A leucine sits on a helix of the target, a bacterial SPOR domain-containing protein, offering a nonpolar knob among charged and polar neighbours. Facing it is a helical minibinder of 71 residues. All the structures and binding outcomes here come from computation, and none has been measured.

Target sequence: MIIFMSYDNALAASKQVVGLLRTEGYKIEYLKVEIVKNKNGFFIEASSEMDPLMAGRFRHLLKEYTKTYRKYISI

Starting binder: MIEEKILAILRKLAPMAPDPKLVYQYLDSGERLVREIKEGIRTGAPADEIRGAYTRAKTAIMLSIDEIEAQ

The two are predicted to dock like this:
Amino acid sequence: MIIFMSYDNALAASKQVVGLLRTEGYKIEYLKVEIVKNKNGFFIEASSEMDPLMAGRFRHLLKEYTKTYRKYISI
Amino acid sequence: MIEEKILAILRKLAPMAPDPKLVYQYLDSGERLVREIKEGIRTGAPADEIRGAYTRAKTAIMLSIDEIEAQ
Repeated sequence: MIIFMSYDNALAASKQVVGLLRTEGYKIEYLKVEIVKNKNGFFIEASSEMDPLMAGRFRHLLKEYTKTYRKYISI
Repeated sequence: MIEEKILAILRKLAPMAPDPKLVYQYLDSGERLVREIKEGIRTGAPADEIRGAYTRAKTAIMLSIDEIEAQ
């Protein structure tokens, strides 16, 4: 589970991934994205009753986004 | 079609996944896409539509594998 330190970081990541889904031709109006707070920070939940593949793709792309972000921070 | 054969193999492996219900959702979607590809080829659907369905079927395969291999 990917945890963000702030709401704004989670929001920026979710917007980037939604944009990528749109460029891949997904109908993002069927995607439900929520930013949820727990004791460790903020995490992103994604679901779609109409297109479960889109929700799965969202989670995959979110993992790729965070790999890129961590890479730039570590340099 | 190789994607159809891969989906069939993954369906046999799905019970081994930590979350088999999610794998079945991806596989059901992938199998539907295979049927759409076959129908599209038979009826002469636009190449872009067929190519998009192939891409989505490959996504279903990738997500299924990731879920079966999840720790």

That leucine is the target's Leu53. Around it lie Asp51, Pro52, Gly56, Arg57, Arg59 and His60, while Thr23, Glu24, Gly25 and Tyr26 form a neighbouring helix end and loop. The binder approaches with its second and third helices. Each round makes one replacement in the parent sequence, the best design so far, and is judged against it.

Round 1 tries p.Arg56Pro. The binder's Arg56, on helix 3, lies against the target's Tyr26 and forms a salt bridge with its Asp51. If this replacement were made, binding would probably be severely compromised. The variant has no reliable modelled placement. Proline removes both reach and charge, and may also distort the helix.

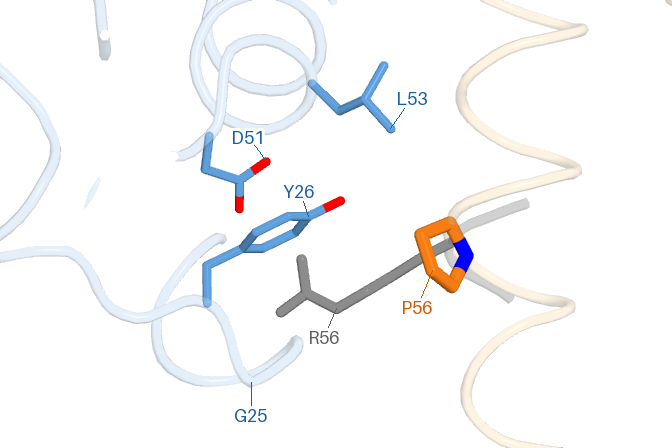
The binder's p.Arg56Pro near target Gly25, Tyr26, Asp51 and Leu53, with the old side chain gray, the new one orange and target residues blue. The close-ups each come from a single predicted structure, whose polar contacts are dashed; the text follows the consensus of the predictions, so the two can differ.

Round 2 puts p.Arg56Phe at the same spot between the target's Tyr26 and Asp51. If it is made, the binder is expected to bind worse. Its position on the target becomes uncertain. A phenyl ring could lean on the tyrosine, but presumably cannot replace arginine's polar tip.

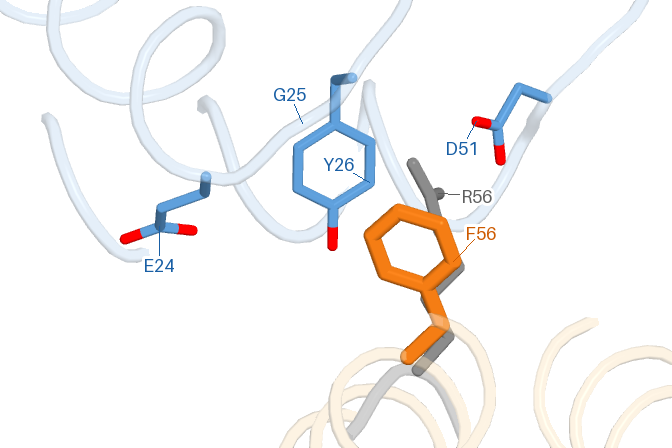
The binder's p.Arg56Phe with target Glu24, Gly25, Tyr26 and Asp51.

Round 3, p.Arg56Tyr, exchanges that salt-bridging arginine for a ring with a hydroxyl. The variant is predicted to bind much worse. No dependable arrangement emerges. A hydroxyl on a rigid ring seems a poor substitute for a flexible, charged chain, though the contacts don't explain why it fares worse than phenylalanine.

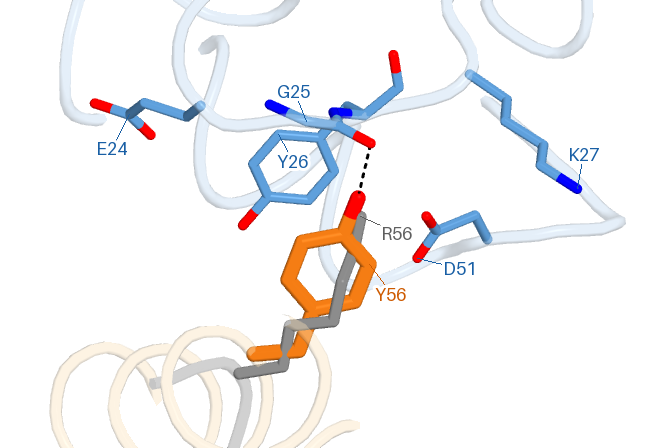
The binder's p.Arg56Tyr with target Glu24, Gly25, Tyr26, Lys27 and Asp51.

Round 4 makes p.Leu63Ile further along helix 3, where the binder's leucine rests on the target's Leu53 and Gly56. Once isoleucine is in place, the binder is predicted to hold more loosely. The docking is unresolved. Glycine leaves a shallow space on the target helix, and isoleucine, branching nearer the backbone, may fill it less neatly.

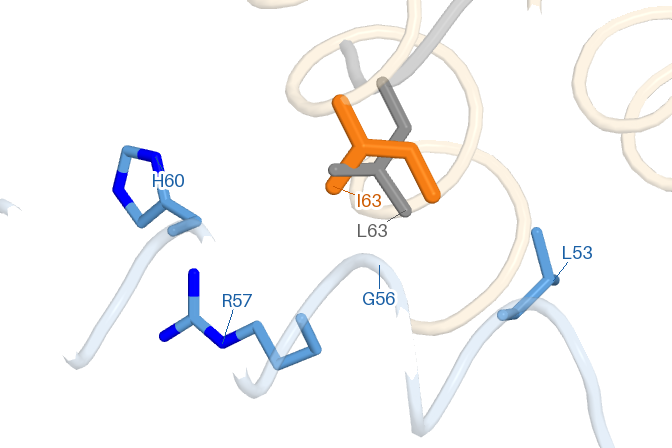
The binder's p.Leu63Ile with target Leu53, Gly56, Arg57 and His60.

Round 5 brings p.Tyr26Arg to helix 2. The binder's Tyr26 covers the target's Leu53 and Gly56 and hydrogen-bonds to its Arg59. With this replacement, binding would probably be greatly weakened. The complex cannot be modelled with assurance. Likely causes are the missing ring and a new positive charge beside the target's arginine.

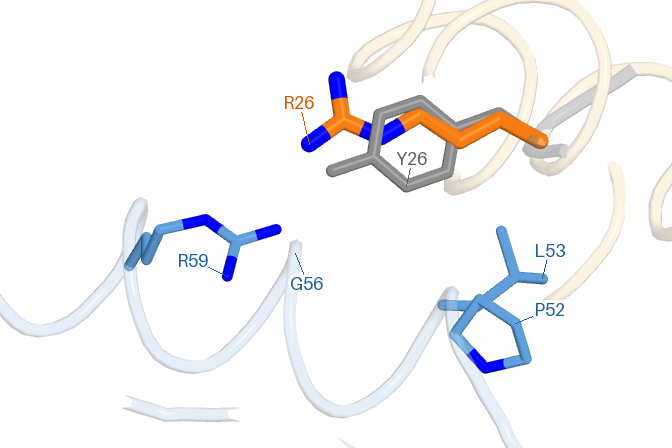
The binder's p.Tyr26Arg, laid onto the earlier design's pose, with target Pro52, Leu53, Gly56 and Arg59.

Round 6 tests p.Leu33Ala, at a helix 2 residue that only grazes the target's Leu53. If it is made, the binder is expected to bind far worse. No trustworthy placement remains. So light a contact hardly explains this, and the leucine may also brace the binder's own helices.

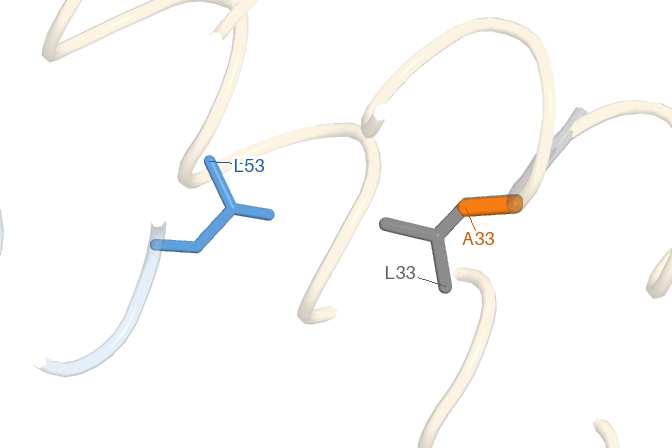
The binder's p.Leu33Ala with target Leu53.

Round 7 is p.Met62Tyr, where the binder's helix 3 methionine leans on the target's His60. This variant binds worse in the prediction. Its contacts are too uncertain to read. Methionine can bend around a histidine ring in a way that stiffer tyrosine perhaps cannot.

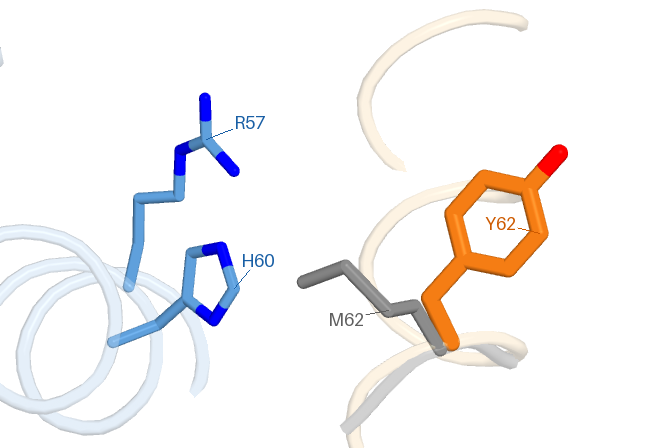
The binder's p.Met62Tyr with target Arg57 and His60.

Round 8, p.Leu63Ala, shortens the binder side chain that meets the target's Leu53 and Gly56. Once it is trimmed, the modelled grip is much looser. The binder finds no convincing seat. A methyl group probably leaves bare a surface that even isoleucine could partly cover.

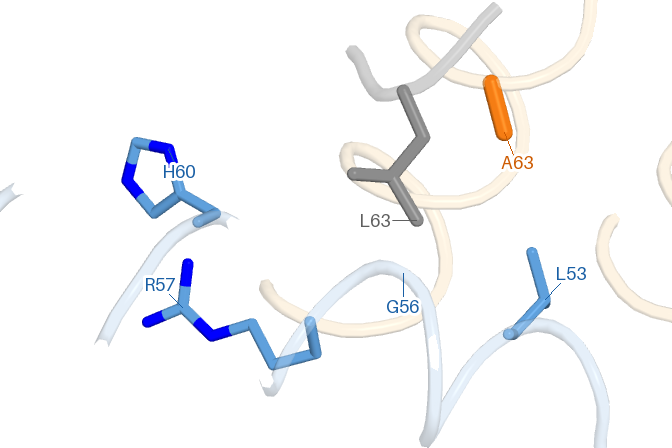
The binder's p.Leu63Ala with target Leu53, Gly56, Arg57 and His60.

Round 9 introduces p.Gln25Tyr on helix 2, where the binder's glutamine just brushes the target's Pro52. If this were done, binding would probably suffer badly. The predicted complex is unreliable. Aromatic rings often pair well with proline, but this one may lack the room.

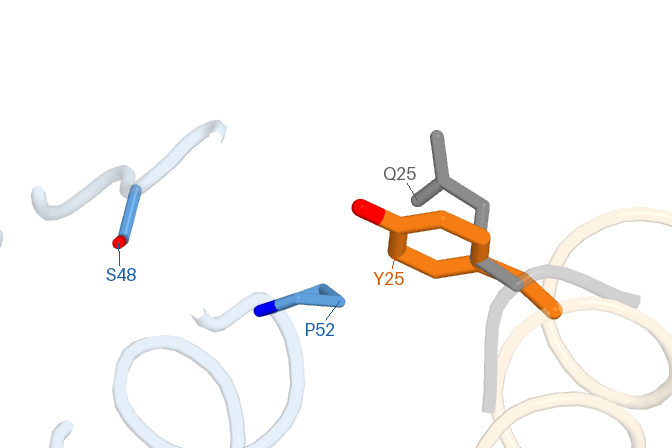
The binder's p.Gln25Tyr with target Ser48 and Pro52.

Round 10 tries p.Ala60Ile. The binder's Ala60, on helix 3, sits directly against the target's Leu53. If the replacement is made, the binder is predicted to bind much worse. It no longer docks in a well-defined way. The target's leucine seems to need the space that alanine leaves open.

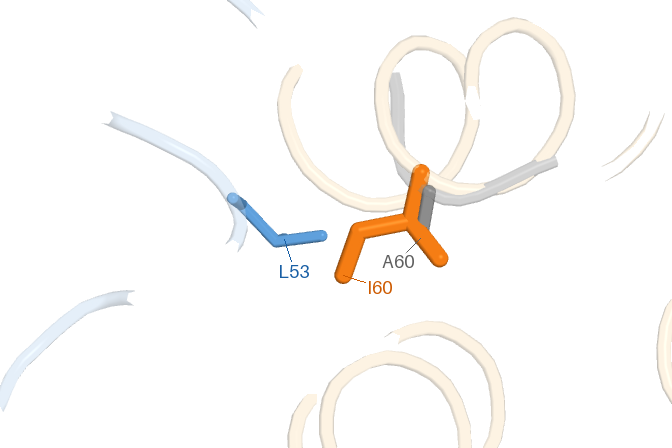
The binder's p.Ala60Ile, laid onto the earlier design's pose, with target Leu53.

Round 11 makes p.Gly52Lys, at a helix 3 position with no lasting hold on the target. The variant is expected to bind about as well, and is not kept. The lysine finds no regular partner either, and the binder's Arg56 loses its salt bridge to target Asp51. That bridge may therefore be less important than it looks.

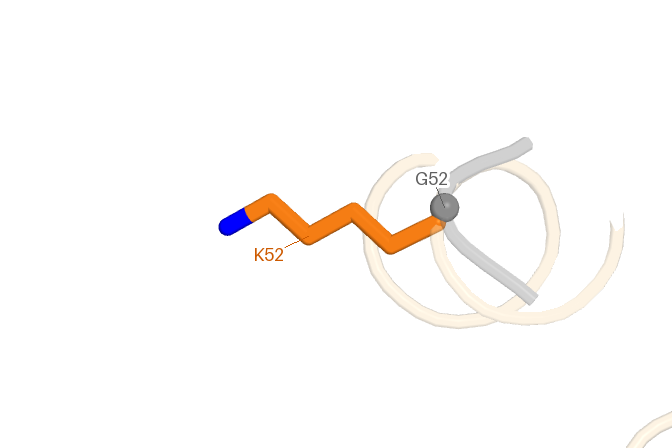
The binder's p.Gly52Lys, with no target residue close enough to draw.

Round 12, p.Leu63Tyr, sets a ring where the binder's leucine meets target Leu53 and Gly56. Once it is there, predicted binding is looser. The placement is again doubtful. Tyrosine supplies nonpolar bulk, which may be why it costs less than alanine, but its shape apparently fits less well than leucine's.

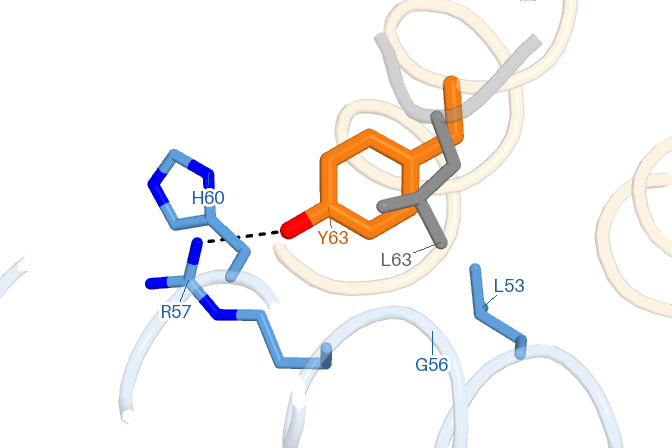
The binder's p.Leu63Tyr with target Leu53, Gly56, Arg57 and His60.

Round 13 gives the same Leu53 and Gly56 patch a polar partner through the binder's p.Leu63Asn. With it, binding would probably be heavily compromised. No clear complex results. Asparagine branches like leucine, but its amide is costly to bury. At this position, large hydrophobic substitutes seem to do less harm than small or polar ones.

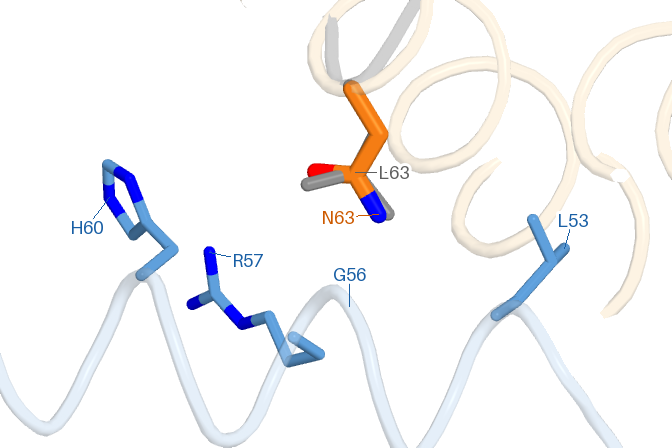
The binder's p.Leu63Asn, laid onto the earlier design's pose, with target Leu53, Gly56, Arg57 and His60.

Round 14 tests p.Arg56Ile, replacing the binder's link to target Tyr26 and Asp51. If it is made, the binder is expected to bind far worse. Its orientation cannot be pinned down. Like the other substitutes here, isoleucine lacks a long chain ending in a charged hydrogen-bond donor, which may be their common shortcoming.

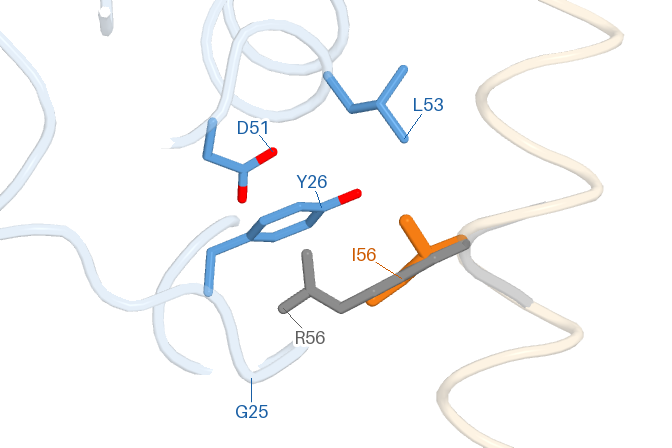
The binder's p.Arg56Ile, laid onto the earlier design's pose, with target Gly25, Tyr26, Asp51 and Leu53.

Round 15 is p.Thr59Ser, on helix 3, where the binder's threonine skims the target's Tyr26 and Arg57. The variant is predicted to bind far better and becomes the parent sequence. Serine keeps those light contacts and also grazes target Leu53, but the larger changes lie elsewhere. The binder's Gln25 settles onto Pro52, and its Arg56 now lies against the target's Gly25 and hydrogen-bonds to the backbone of Glu24. The salt bridge to Asp51 goes, as does the packing of binder Leu63 against Leu53. Removing one methyl group plausibly lets the binder shift into a better seat.

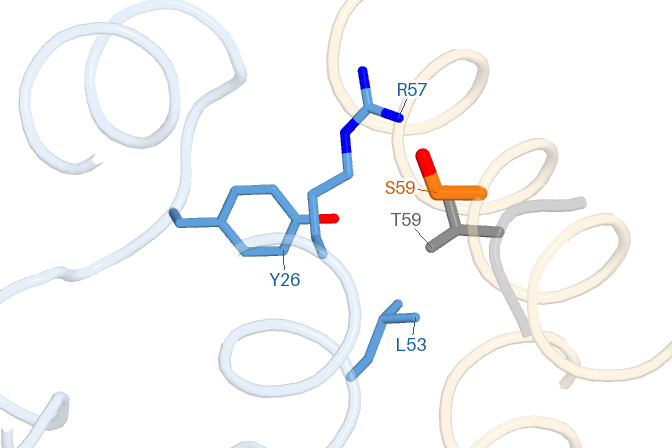
The binder's p.Thr59Ser with target Tyr26, Leu53 and Arg57.

Round 16 repeats p.Gln25Tyr in the new parent sequence, whose glutamine rests on the target's Pro52. Once tyrosine takes over, the expected hold is much looser. There is no credible docked structure. The same result in both backgrounds suggests that the ring is too bulky or rigid for this edge.

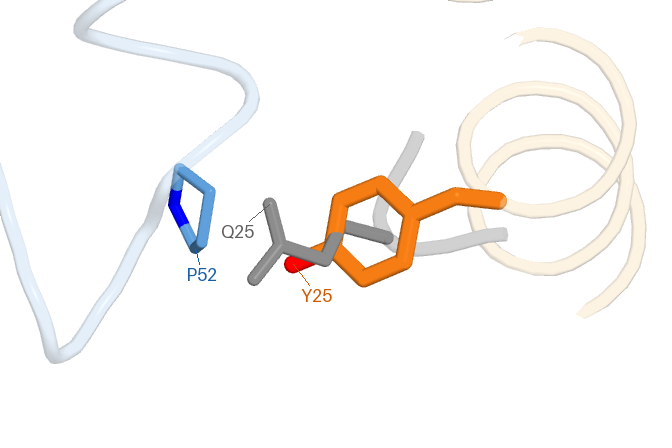
The binder's p.Gln25Tyr with target Pro52.

Round 17 makes p.Asp19Asn in a binder loop that has no consistent contact with the target. If this were done, binding would probably be about the same, so the parent sequence stands. Asparagine also stays clear of the target, which likely explains why the lost charge matters little.

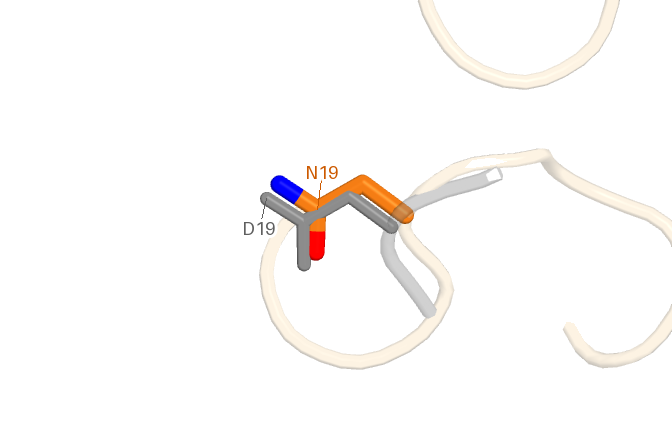
The binder's p.Asp19Asn, with no target residue close enough to draw.

Round 18 revisits p.Gly52Lys, now alongside Ser59, with the binder's glycine just reaching the target's Glu24. If it is made, the binder is predicted to bind better, and the variant becomes the parent sequence. Lysine lies against Glu24, where its positive charge should be welcome, although no salt bridge is seen. Ser59 appears to have brought this position within reach, giving a previously neutral replacement something to touch.

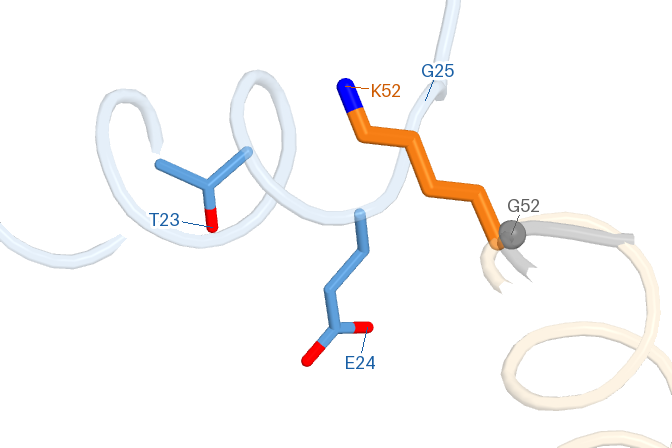
The binder's p.Gly52Lys with target Thr23, Glu24 and Gly25.

Round 19 tries p.Ala47Pro near the start of the binder's helix 3, away from any sustained target contact. The variant binds about as well in the prediction and is not carried forward. Proline makes no regular contact either, and is probably tolerated because a helix's first turn needs no backbone hydrogen-bond donor.

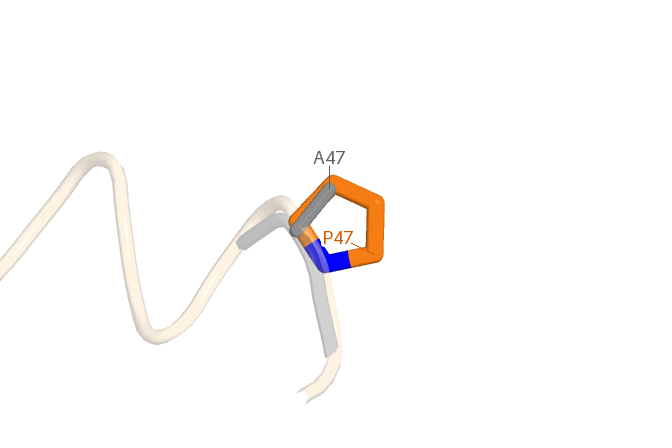
The binder's p.Ala47Pro, with no target residue close enough to draw.

The best design overall carries p.Thr59Ser and p.Gly52Lys. It is predicted to bind far better than the starting binder, with a confidently modelled interface.

Final binder: MIEEKILAILRKLAPMAPDPKLVYQYLDSGERLVREIKEGIRTGAPADEIRKAYTRAKSAIMLSIDEIEAQ

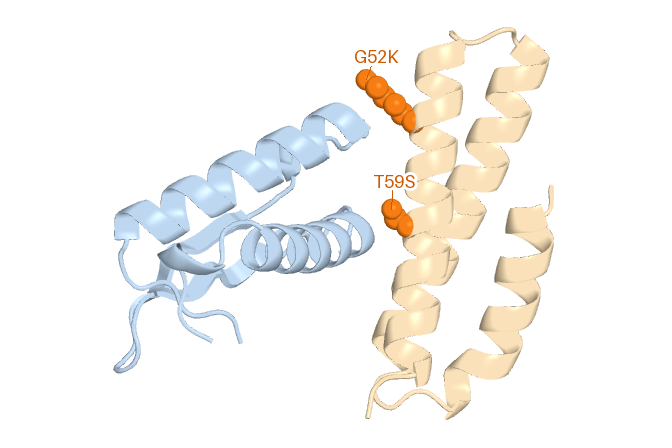
The whole final complex, with the target pale blue, the binder pale orange and side chains that differ from the start as orange spheres.

For this target, the predictions favor a close fit around Leu53 and Gly56. The binder's Tyr26 covers both, along with Pro52, and hydrogen-bonds to the target's Arg59. Binder Ser29 and Ala60 flank Leu53, and position 60 appears to need a small side chain. Leucine is preferred at binder position 63, against target Gly56 and Arg57, and at 33, despite its light contact. At the edges, flexible side chains fare better than tyrosine: binder Gln25 against Pro52, and Met62 against His60.

Toward the target's Glu24, Gly25 and Tyr26, the predictions favor long, positive side chains. Binder Arg56 supplies packing and a backbone hydrogen bond, while Thr55 and Lys52 rest against Glu24. The lysine helps only with serine, in place of threonine, at binder position 59, and the salt bridge to target Asp51 seems dispensable. The changes to avoid in the binder are extra bulk at 25, 59, 60 or 62, arginine at 26, proline or hydrophobic substitutes at 56, and shrinking either Leu33 or Leu63 or making the latter polar.